Side-chain replacements in a minibinder against RuvB

The target, Holliday junction branch migration complex subunit RuvB from Bacteroidota (possibly one domain of it): MEEDFDIRDNQLTNKEREYENALRPLSFNDFSGQDKVVDNLRIFVKAARLRGEALDHVLLHGPPGLGKTTLSNIIANELGVGFKVTSGPVLDKPGDLAGVLTSLEPNDVLFIDEIHRLSPVVEEYLYSAMEDYRIDIMIDKGPSARSIQIDLSPFTLVGATTRSGLLTAPLRARFGINLHLEYYDDDILSNIIRRSAVYWMCHVLFRLQERLRPEVEAHLVLRMPYYAVFVILLK

The starting minibinder, 78 residues long: SEERVRELLRIIANSEDKDEVPRAARELGNIAWEGDIEATIERAERMIEEAEREGDAKAVKNLKRARKALRIVQAMKQ

Backbone model:
Amino acid sequence: MEEDFDIRDNQLTNKEREYENALRPLSFNDFSGQDKVVDNLRIFVKAARLRGEALDHVLLHGPPGLGKTTLSNIIANELGVGFKVTSGPVLDKPGDLAGVLTSLEPNDVLFIDEIHRLSPVVEEYLYSAMEDYRIDIMIDKGPSARSIQIDLSPFTLVGATTRSGLLTAPLRARFGINLHLEYYDDDILSNIIRRSAVYWMCHVLFRLQERLRPEVEAHLVLRMPYYAVFVILLK
Amino acid sequence: SEERVRELLRIIANSEDKDEVPRAARELGNIAWEGDIEATIERAERMIEEAEREGDAKAVKNLKRARKALRIVQAMKQ
Repeated sequence: MEEDFDIRDNQLTNKEREYENALRPLSFNDFSGQDKVVDNLRIFVKAARLRGEALDHVLLHGPPGLGKTTLSNIIANELGVGFKVTSGPVLDKPGDLAGVLTSLEPNDVLFIDEIHRLSPVVEEYLYSAMEDYRIDIMIDKGPSARSIQIDLSPFTLVGATTRSGLLTAPLRARFGINLHLEYYDDDILSNIIRRSAVYWMCHVLFRLQERLRPEVEAHLVLRMPYYAVFVILLK
Repeated sequence: SEERVRELLRIIANSEDKDEVPRAARELGNIAWEGDIEATIERAERMIEEAEREGDAKAVKNLKRARKALRIVQAMKQ
């Protein structure tokens, strides 16, 4: 039986976005498991914050479902910068890449899921964007060509893949931070399920708030964040 | 189509919907990829000049971002 919700699906209405925005941003302390990965990231994030610079590009590799998107969002929150999400298959047209790169504010985090699935054309232009935060182009309006330089805001690319070996060597070489995520143990998995269920419960209650009496809604919000998760886990 | 290009540039310059402007810019870049990127850039540059003369800082900012995206698309075509 398929669940009626997927917290990672990001299918939110305007009222749900308002409630989500009121929730405390996730931090490294909210991420269960992967202690070595988190400890390393704390060091790199602290260094980037002290220098006022974009974090080095991060490659996250490991099996699906280990919270790579969540961890990337946490990185952006800890840096105090914006977070943009896309995937290799979604970046299939030139306007898509160009739109994403020009929308980045200084030091933003750009997450690309399934980064090994980038087209060769998109991948090639990503190299100079990652290395120099700029793209050089040749413009030819006549018999002579000229070159111009397009400057981008500095950014951190966080790439996700199931295996680092799926990436081309040039792309792998541009990631300065390479982290392997491993399967969670049972206690860690329980915490991840609980966090997801709490987030989904907040979404459900928020969507129903206009139908509930105020005293009922307030009671539910304050008293039941973990109730459904505990019932499910105990069965 | 040239008509769709003009409409997208109008949306980019004037829309107050924060999600509509980026979507229009992405669609514009993809249309320019299939068509005449140079003509599209020239039209955007004329609209930037008009917005600058009118003192419309929001339109100038949005249109300049769109022009930057078009230049990236231009690079990818080569």

The site on the target includes a helix running from Pro94 to Ser103, the helical residues Val121 and Tyr125, and strands bearing Ile135, Ile137, Ile139, Ile148 and Ile150. The binder faces it with helix 2, helix 4 and its C-terminal end. All structures and binding changes here are computed by a model, not measured. Each trial makes one replacement in the parent sequence, meaning the best design up to that point, and is compared with it.

What does p.Arg26Lys do in the binder's helix 2?

Prediction: The modelled interface deteriorates sharply. Arg26 only grazes target Gly95, Asp96 and Gly99, yet with lysine the binder has no reliable placement. The positive charge is preserved, and such light contacts do not explain so large a loss.

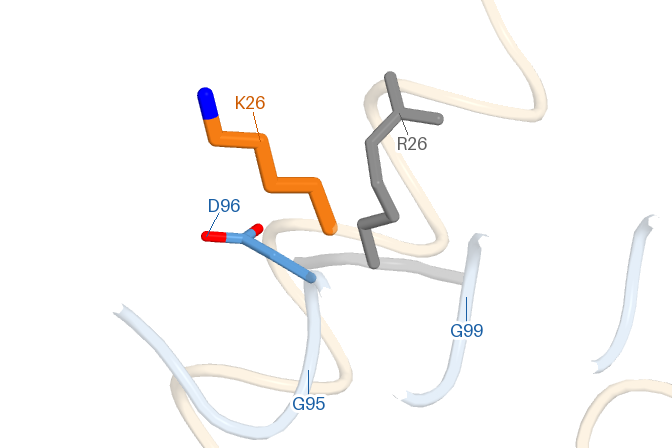
The p.Arg26Lys variant is overlaid on the parent pose, with the old side chain gray, the new one orange, and target Gly95, Asp96 and Gly99 blue. Only one of the repeated predictions is pictured each time, with dashes for its possible hydrogen bonds; the text follows the consensus of the predictions, so the two can differ.

How does p.Arg71Gln fare in helix 4?

Prediction: It comes out far behind in the prediction. Arg71 lies against target Ile137 and Ile150, whereas the variant's position is uncertain. Arginine's long hydrocarbon stem may cover these isoleucines in a way that the shorter glutamine cannot.

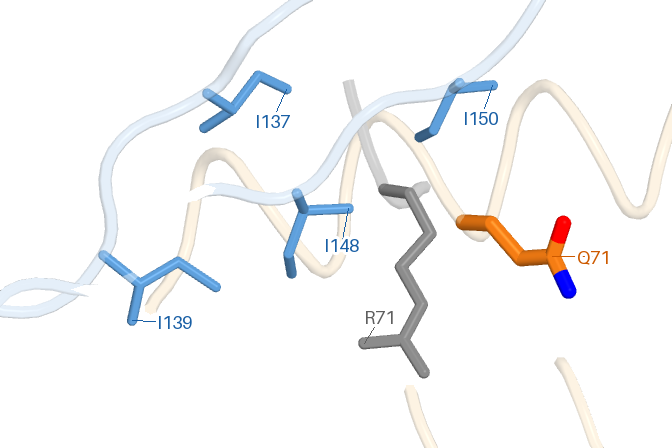
Replacement p.Arg71Gln is shown with target Ile137, Ile139, Ile148 and Ile150.

What follows from p.Ala75Leu, near the end of helix 4?

Prediction: This is predicted to destabilize the complex severely. Ala75 touches target Ile137 and hydrogen-bonds through its backbone to target Tyr125. No dependable arrangement emerges with leucine, perhaps because the helix sits too close to the target to admit a larger side chain.

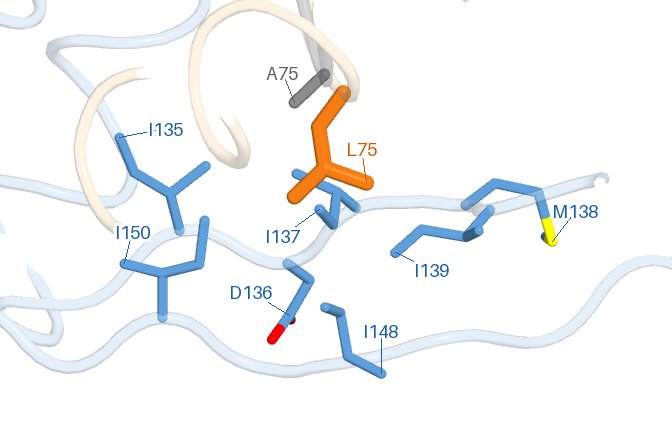
The p.Ala75Leu variant is overlaid on the parent pose near target Ile135, Ile137 and Ile150.

What happens with p.Asn30Leu in helix 2?

Prediction: The modelled interaction gets much weaker. Asn30 rests against target Lys93 and Gly95 and hydrogen-bonds to the target's Gly95 backbone and Asp96. Leucine is similar in size, but its side chain can make neither bond, which may be why the variant cannot be placed with confidence.

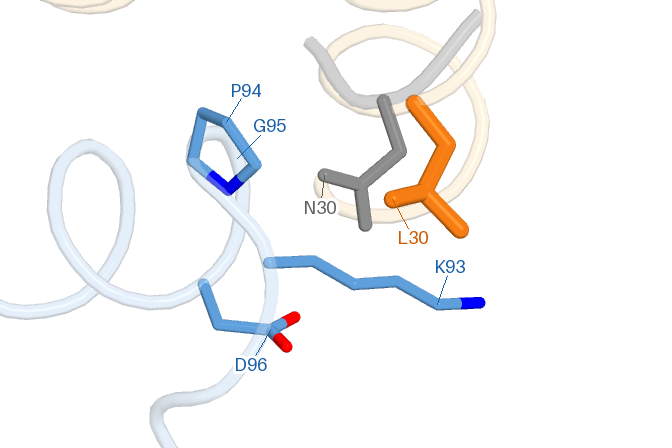
The p.Asn30Leu variant is overlaid on the parent pose beside target Lys93 through Asp96.

How does the complex respond to p.Val73Leu in helix 4?

Prediction: The variant falls well behind in the prediction. Val73 meets the ring of target Pro94, while the leucine version has no convincing binding position. Both side chains are hydrophobic, so the likely difficulty is leucine's extra length and different branching.

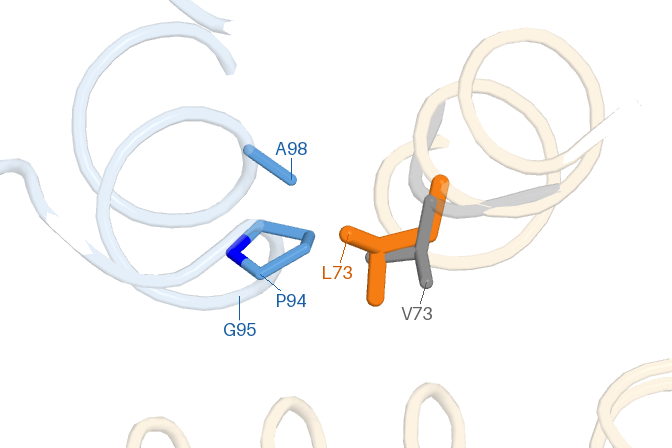
The p.Val73Leu variant is overlaid on the parent pose with target Pro94, Gly95 and Ala98.

What is the effect of p.Asn30Asp, back in helix 2?

Prediction: A large destabilization of the complex is predicted. Asn30's hydrogen bonds to target Gly95 and Asp96 give way to an unresolved interface. Aspartate keeps the shape but lacks the amide donor, and would bring a negative charge near target Asp96. Together with the leucine result, this suggests that the position needs a hydrogen-bond donor.

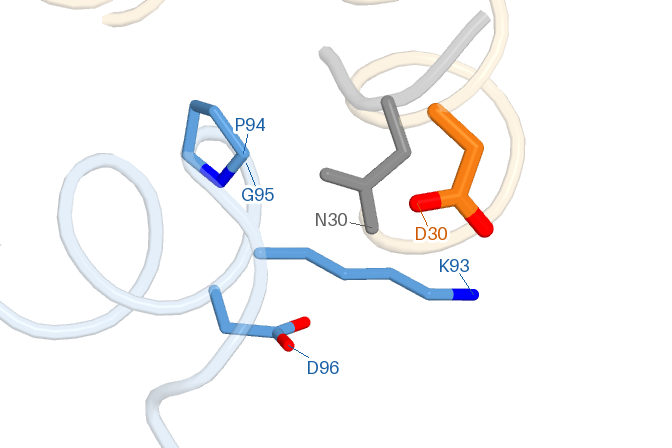
The p.Asn30Asp variant is overlaid on the parent pose beside target Lys93 through Asp96.

Where does p.Lys68Arg, in helix 4, leave the design?

Prediction: The modelled interface deteriorates greatly. Lys68 lies along target Thr102 and Ile150 and hydrogen-bonds to the backbone of target Asp151. Arginine keeps the charge but yields no trustworthy pose, possibly because its broad guanidinium group fits this space poorly.

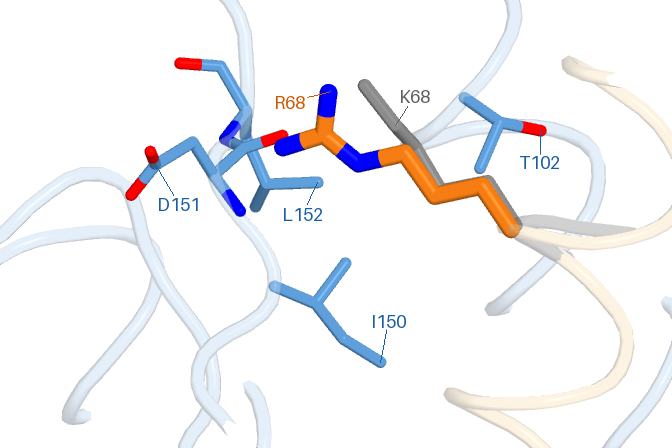
The p.Lys68Arg variant is overlaid on the parent pose with target Thr102, Ile150, Asp151 and Leu152.

What about p.Arg65Asn, one turn earlier in helix 4?

Prediction: The modelled interface improves, and this variant becomes the parent sequence. Arg65 touches target Thr102 and forms a salt bridge with target Glu105. Asn65 gives up the bridge, keeps the Thr102 contact and adds a hydrogen bond to that residue's backbone. Elsewhere, binder Ala75 gains packing against target Tyr125, and binder Gln78 loses its packing against target Met138. A short amide bonded to the backbone may suit this spot better than a flexible charged side chain.

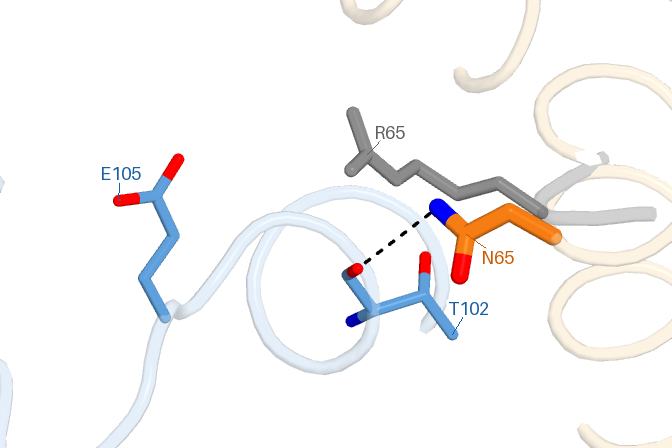
Replacement p.Arg65Asn is shown with target Thr102 and Glu105.

What does p.Met76Gln do at the end of helix 4?

Prediction: It makes the modelled interaction far weaker. Met76 nestles among target Pro94, Leu97, Val122 and Tyr125, and with glutamine the binder's placement becomes uncertain. Glutamine has similar reach, but burying its polar amide among these largely nonpolar residues is probably costly.

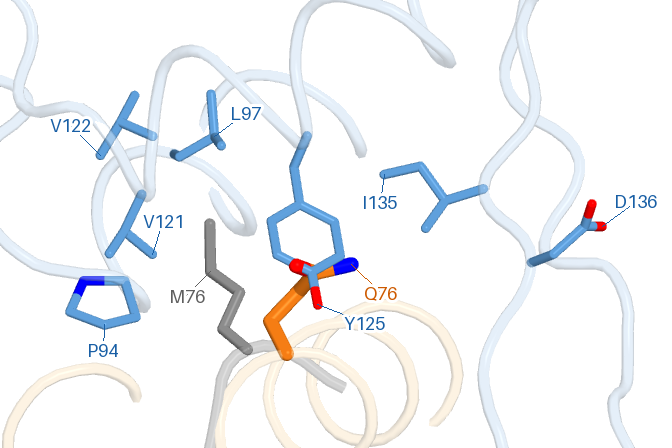
The p.Met76Gln variant is overlaid on the parent pose near target Pro94, Leu97, Val122 and Tyr125.

How does p.Gln78Tyr fare at the binder's C-terminus?

Prediction: It comes out behind in the prediction. Gln78 hydrogen-bonds to the backbone of target Met138, whereas tyrosine only brushes target Lys141. Binder Asn65 also loses its packing against target Thr102. The ring seems to find no surface that would make up for these changes.

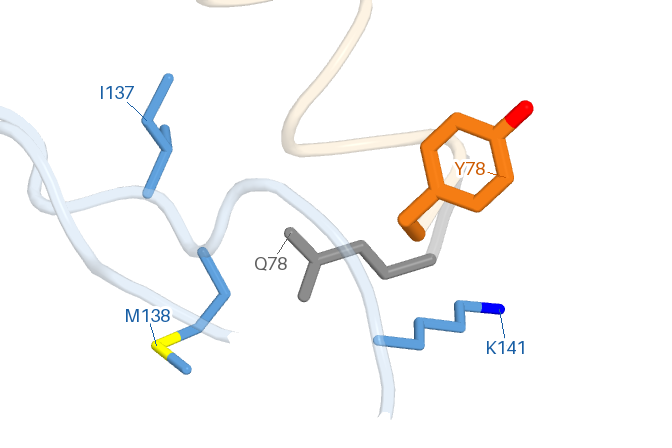
Replacement p.Gln78Tyr is shown with target Ile137, Met138 and Lys141.

What happens with p.Trp33Tyr in helix 2?

Prediction: The modelled interaction gets much stronger, and Tyr33 joins Asn65 in the parent sequence. Both the old and new rings rest on target Pro94, a common pairing for aromatic side chains. Binder Gln78 loses its hydrogen bond to target Met138, so that bond appears dispensable. The smaller ring may fit more comfortably, but the contacts do not explain the size of the gain.

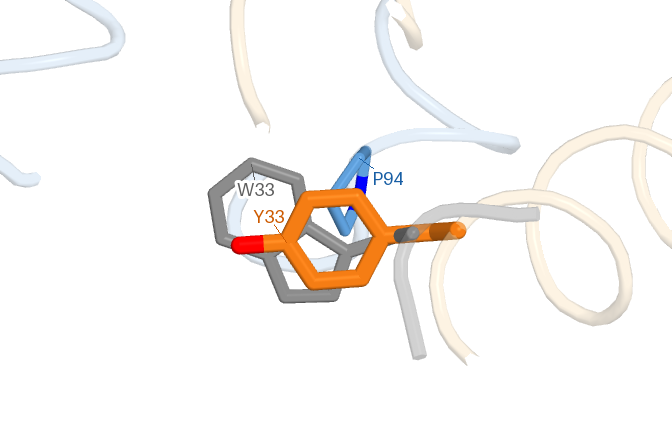
Replacement p.Trp33Tyr is shown with target Pro94.

What does p.Arg26Lys do in helix 2 of this parent sequence?

Prediction: The modelled interaction is essentially unchanged, and arginine stays. Arg26 now lies against target Asp96 and Gly99, with a salt bridge to Asp96. Lysine lacks the bridge but touches target Gly95, Asp96, Gly99 and Val100, which may compensate. The contrast with the first trial shows that a replacement's predicted effect can depend on the rest of the binder.

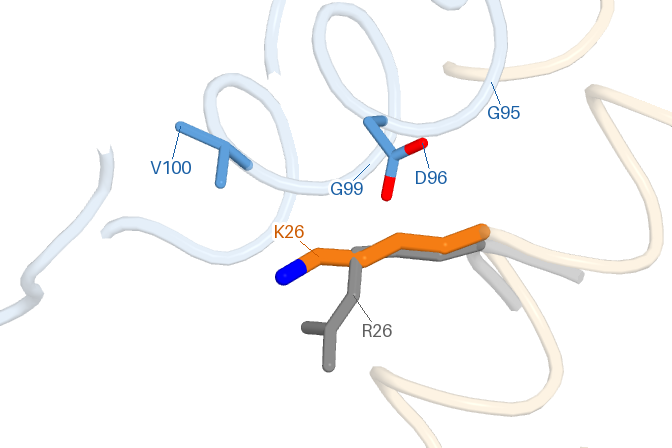
Replacement p.Arg26Lys is shown with target Gly95, Asp96, Gly99 and Val100.

What is the effect of p.Gln74Phe in helix 4?

Prediction: The replacement is predicted to destabilize the complex greatly. Gln74 skims target Ile139, while phenylalanine makes no consistent target contact. Binder Arg26 also loses its salt bridge to target Asp96 and its contact with target Gly99. The ring may alter how the binder sits while contributing no packing of its own.

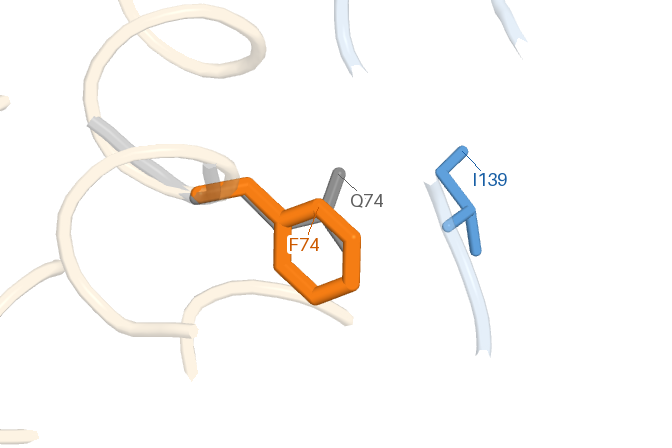
Replacement p.Gln74Phe is shown with target Ile139.

How does the complex respond to p.Arg71Trp in helix 4?

Prediction: This is predicted to stabilize the complex, and Trp71 enters the parent sequence. Arg71 at this stage contacts target Ile139 and Ile148, and tryptophan retains the Ile148 contact. Binder Gln74 now settles against target Ile139, while binder Lys68 loses its hydrogen bond to target Asp151. Taken with the glutamine result at position 71, this suggests that the isoleucine-rich strands favor ample nonpolar surface and need no charge here.

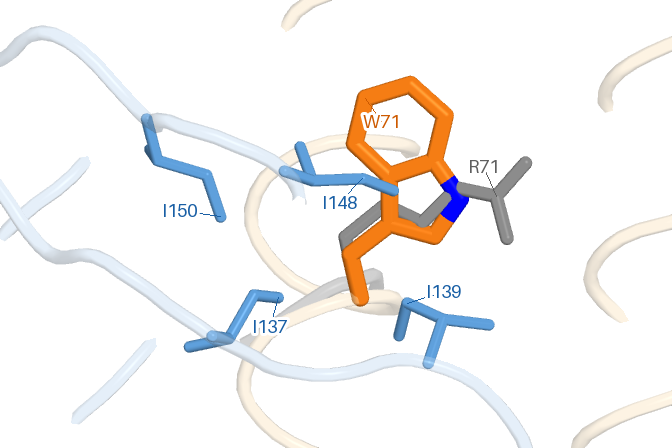
Replacement p.Arg71Trp is shown with target Ile137, Ile139, Ile148 and Ile150.

What follows from p.Ile72Ser, at the next position in helix 4?

Prediction: The modelled interface deteriorates steeply. Ile72 fits against target Ala98 and Ile150, spanning the helix and the strands. With serine no reliable complex emerges, probably because a small polar side chain leaves this hydrophobic space unfilled.

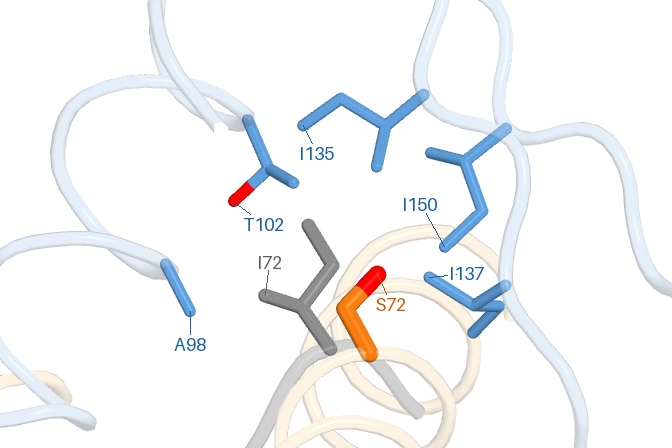
The p.Ile72Ser variant is overlaid on the parent pose near target Ala98, Ile135 and Ile150.

What about p.Met76Thr, one turn further along?

Prediction: It lands far behind the parent sequence in the prediction. Met76 here reaches target Pro94, Leu97 and Tyr125, but threonine keeps only Tyr125. Alongside the glutamine result at this position, that points to a need for both length and hydrophobic character.

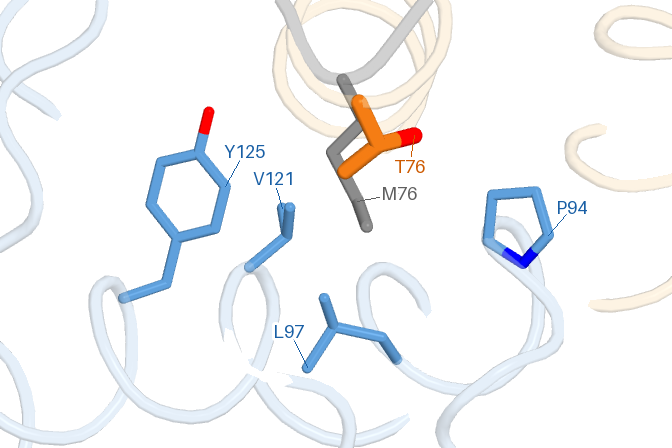
Replacement p.Met76Thr is shown with target Pro94, Leu97, Val121 and Tyr125.

Which design ranks highest overall?

The design carrying p.Trp33Tyr/p.Arg65Asn/p.Arg71Trp comes out far ahead of the start in the prediction, and its interface is modelled with confidence.

Its sequence: SEERVRELLRIIANSEDKDEVPRAARELGNIAYEGDIEATIERAERMIEEAEREGDAKAVKNLKNARKALWIVQAMKQ

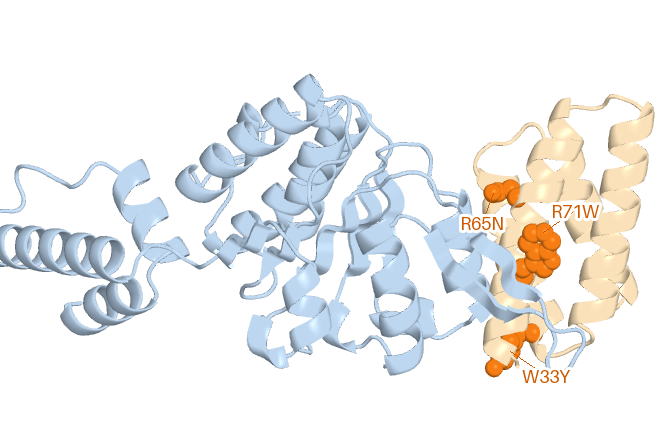
The whole final complex is shown with the target pale blue, the binder pale orange, and the side chains that differ from the start as orange spheres.

What does this target want from a binder?

The predictions favor a hydrophobic face on helix 4. That means a long nonpolar Met76 against target Pro94, Leu97 and Tyr125, a branched Ile72 between target Ala98 and Ile150, and a broad Trp71 on target Ile148. Compact side chains complete the face, with binder Val73 on target Pro94 and binder Ala75 on target Ile137. Lysine is preferred to arginine at binder position 68, beside target Ile150. On helix 2, tyrosine is preferred to tryptophan at position 33, over target Pro94.

For polar contacts, the predictions favor short amides: binder Asn30 bonding to target Asp96 and the Gly95 backbone, and binder Asn65 bonding to the target's Thr102 backbone. Arginine is the safer choice at binder position 26, where lysine is tolerated in only one of the two backgrounds tried. On the binder, the predictions argue against polar replacements at 72 and 76, glutamine at 71, leucine at 73 and 75, loss of the amide at 30, and the aromatic rings tried at 74 and 78.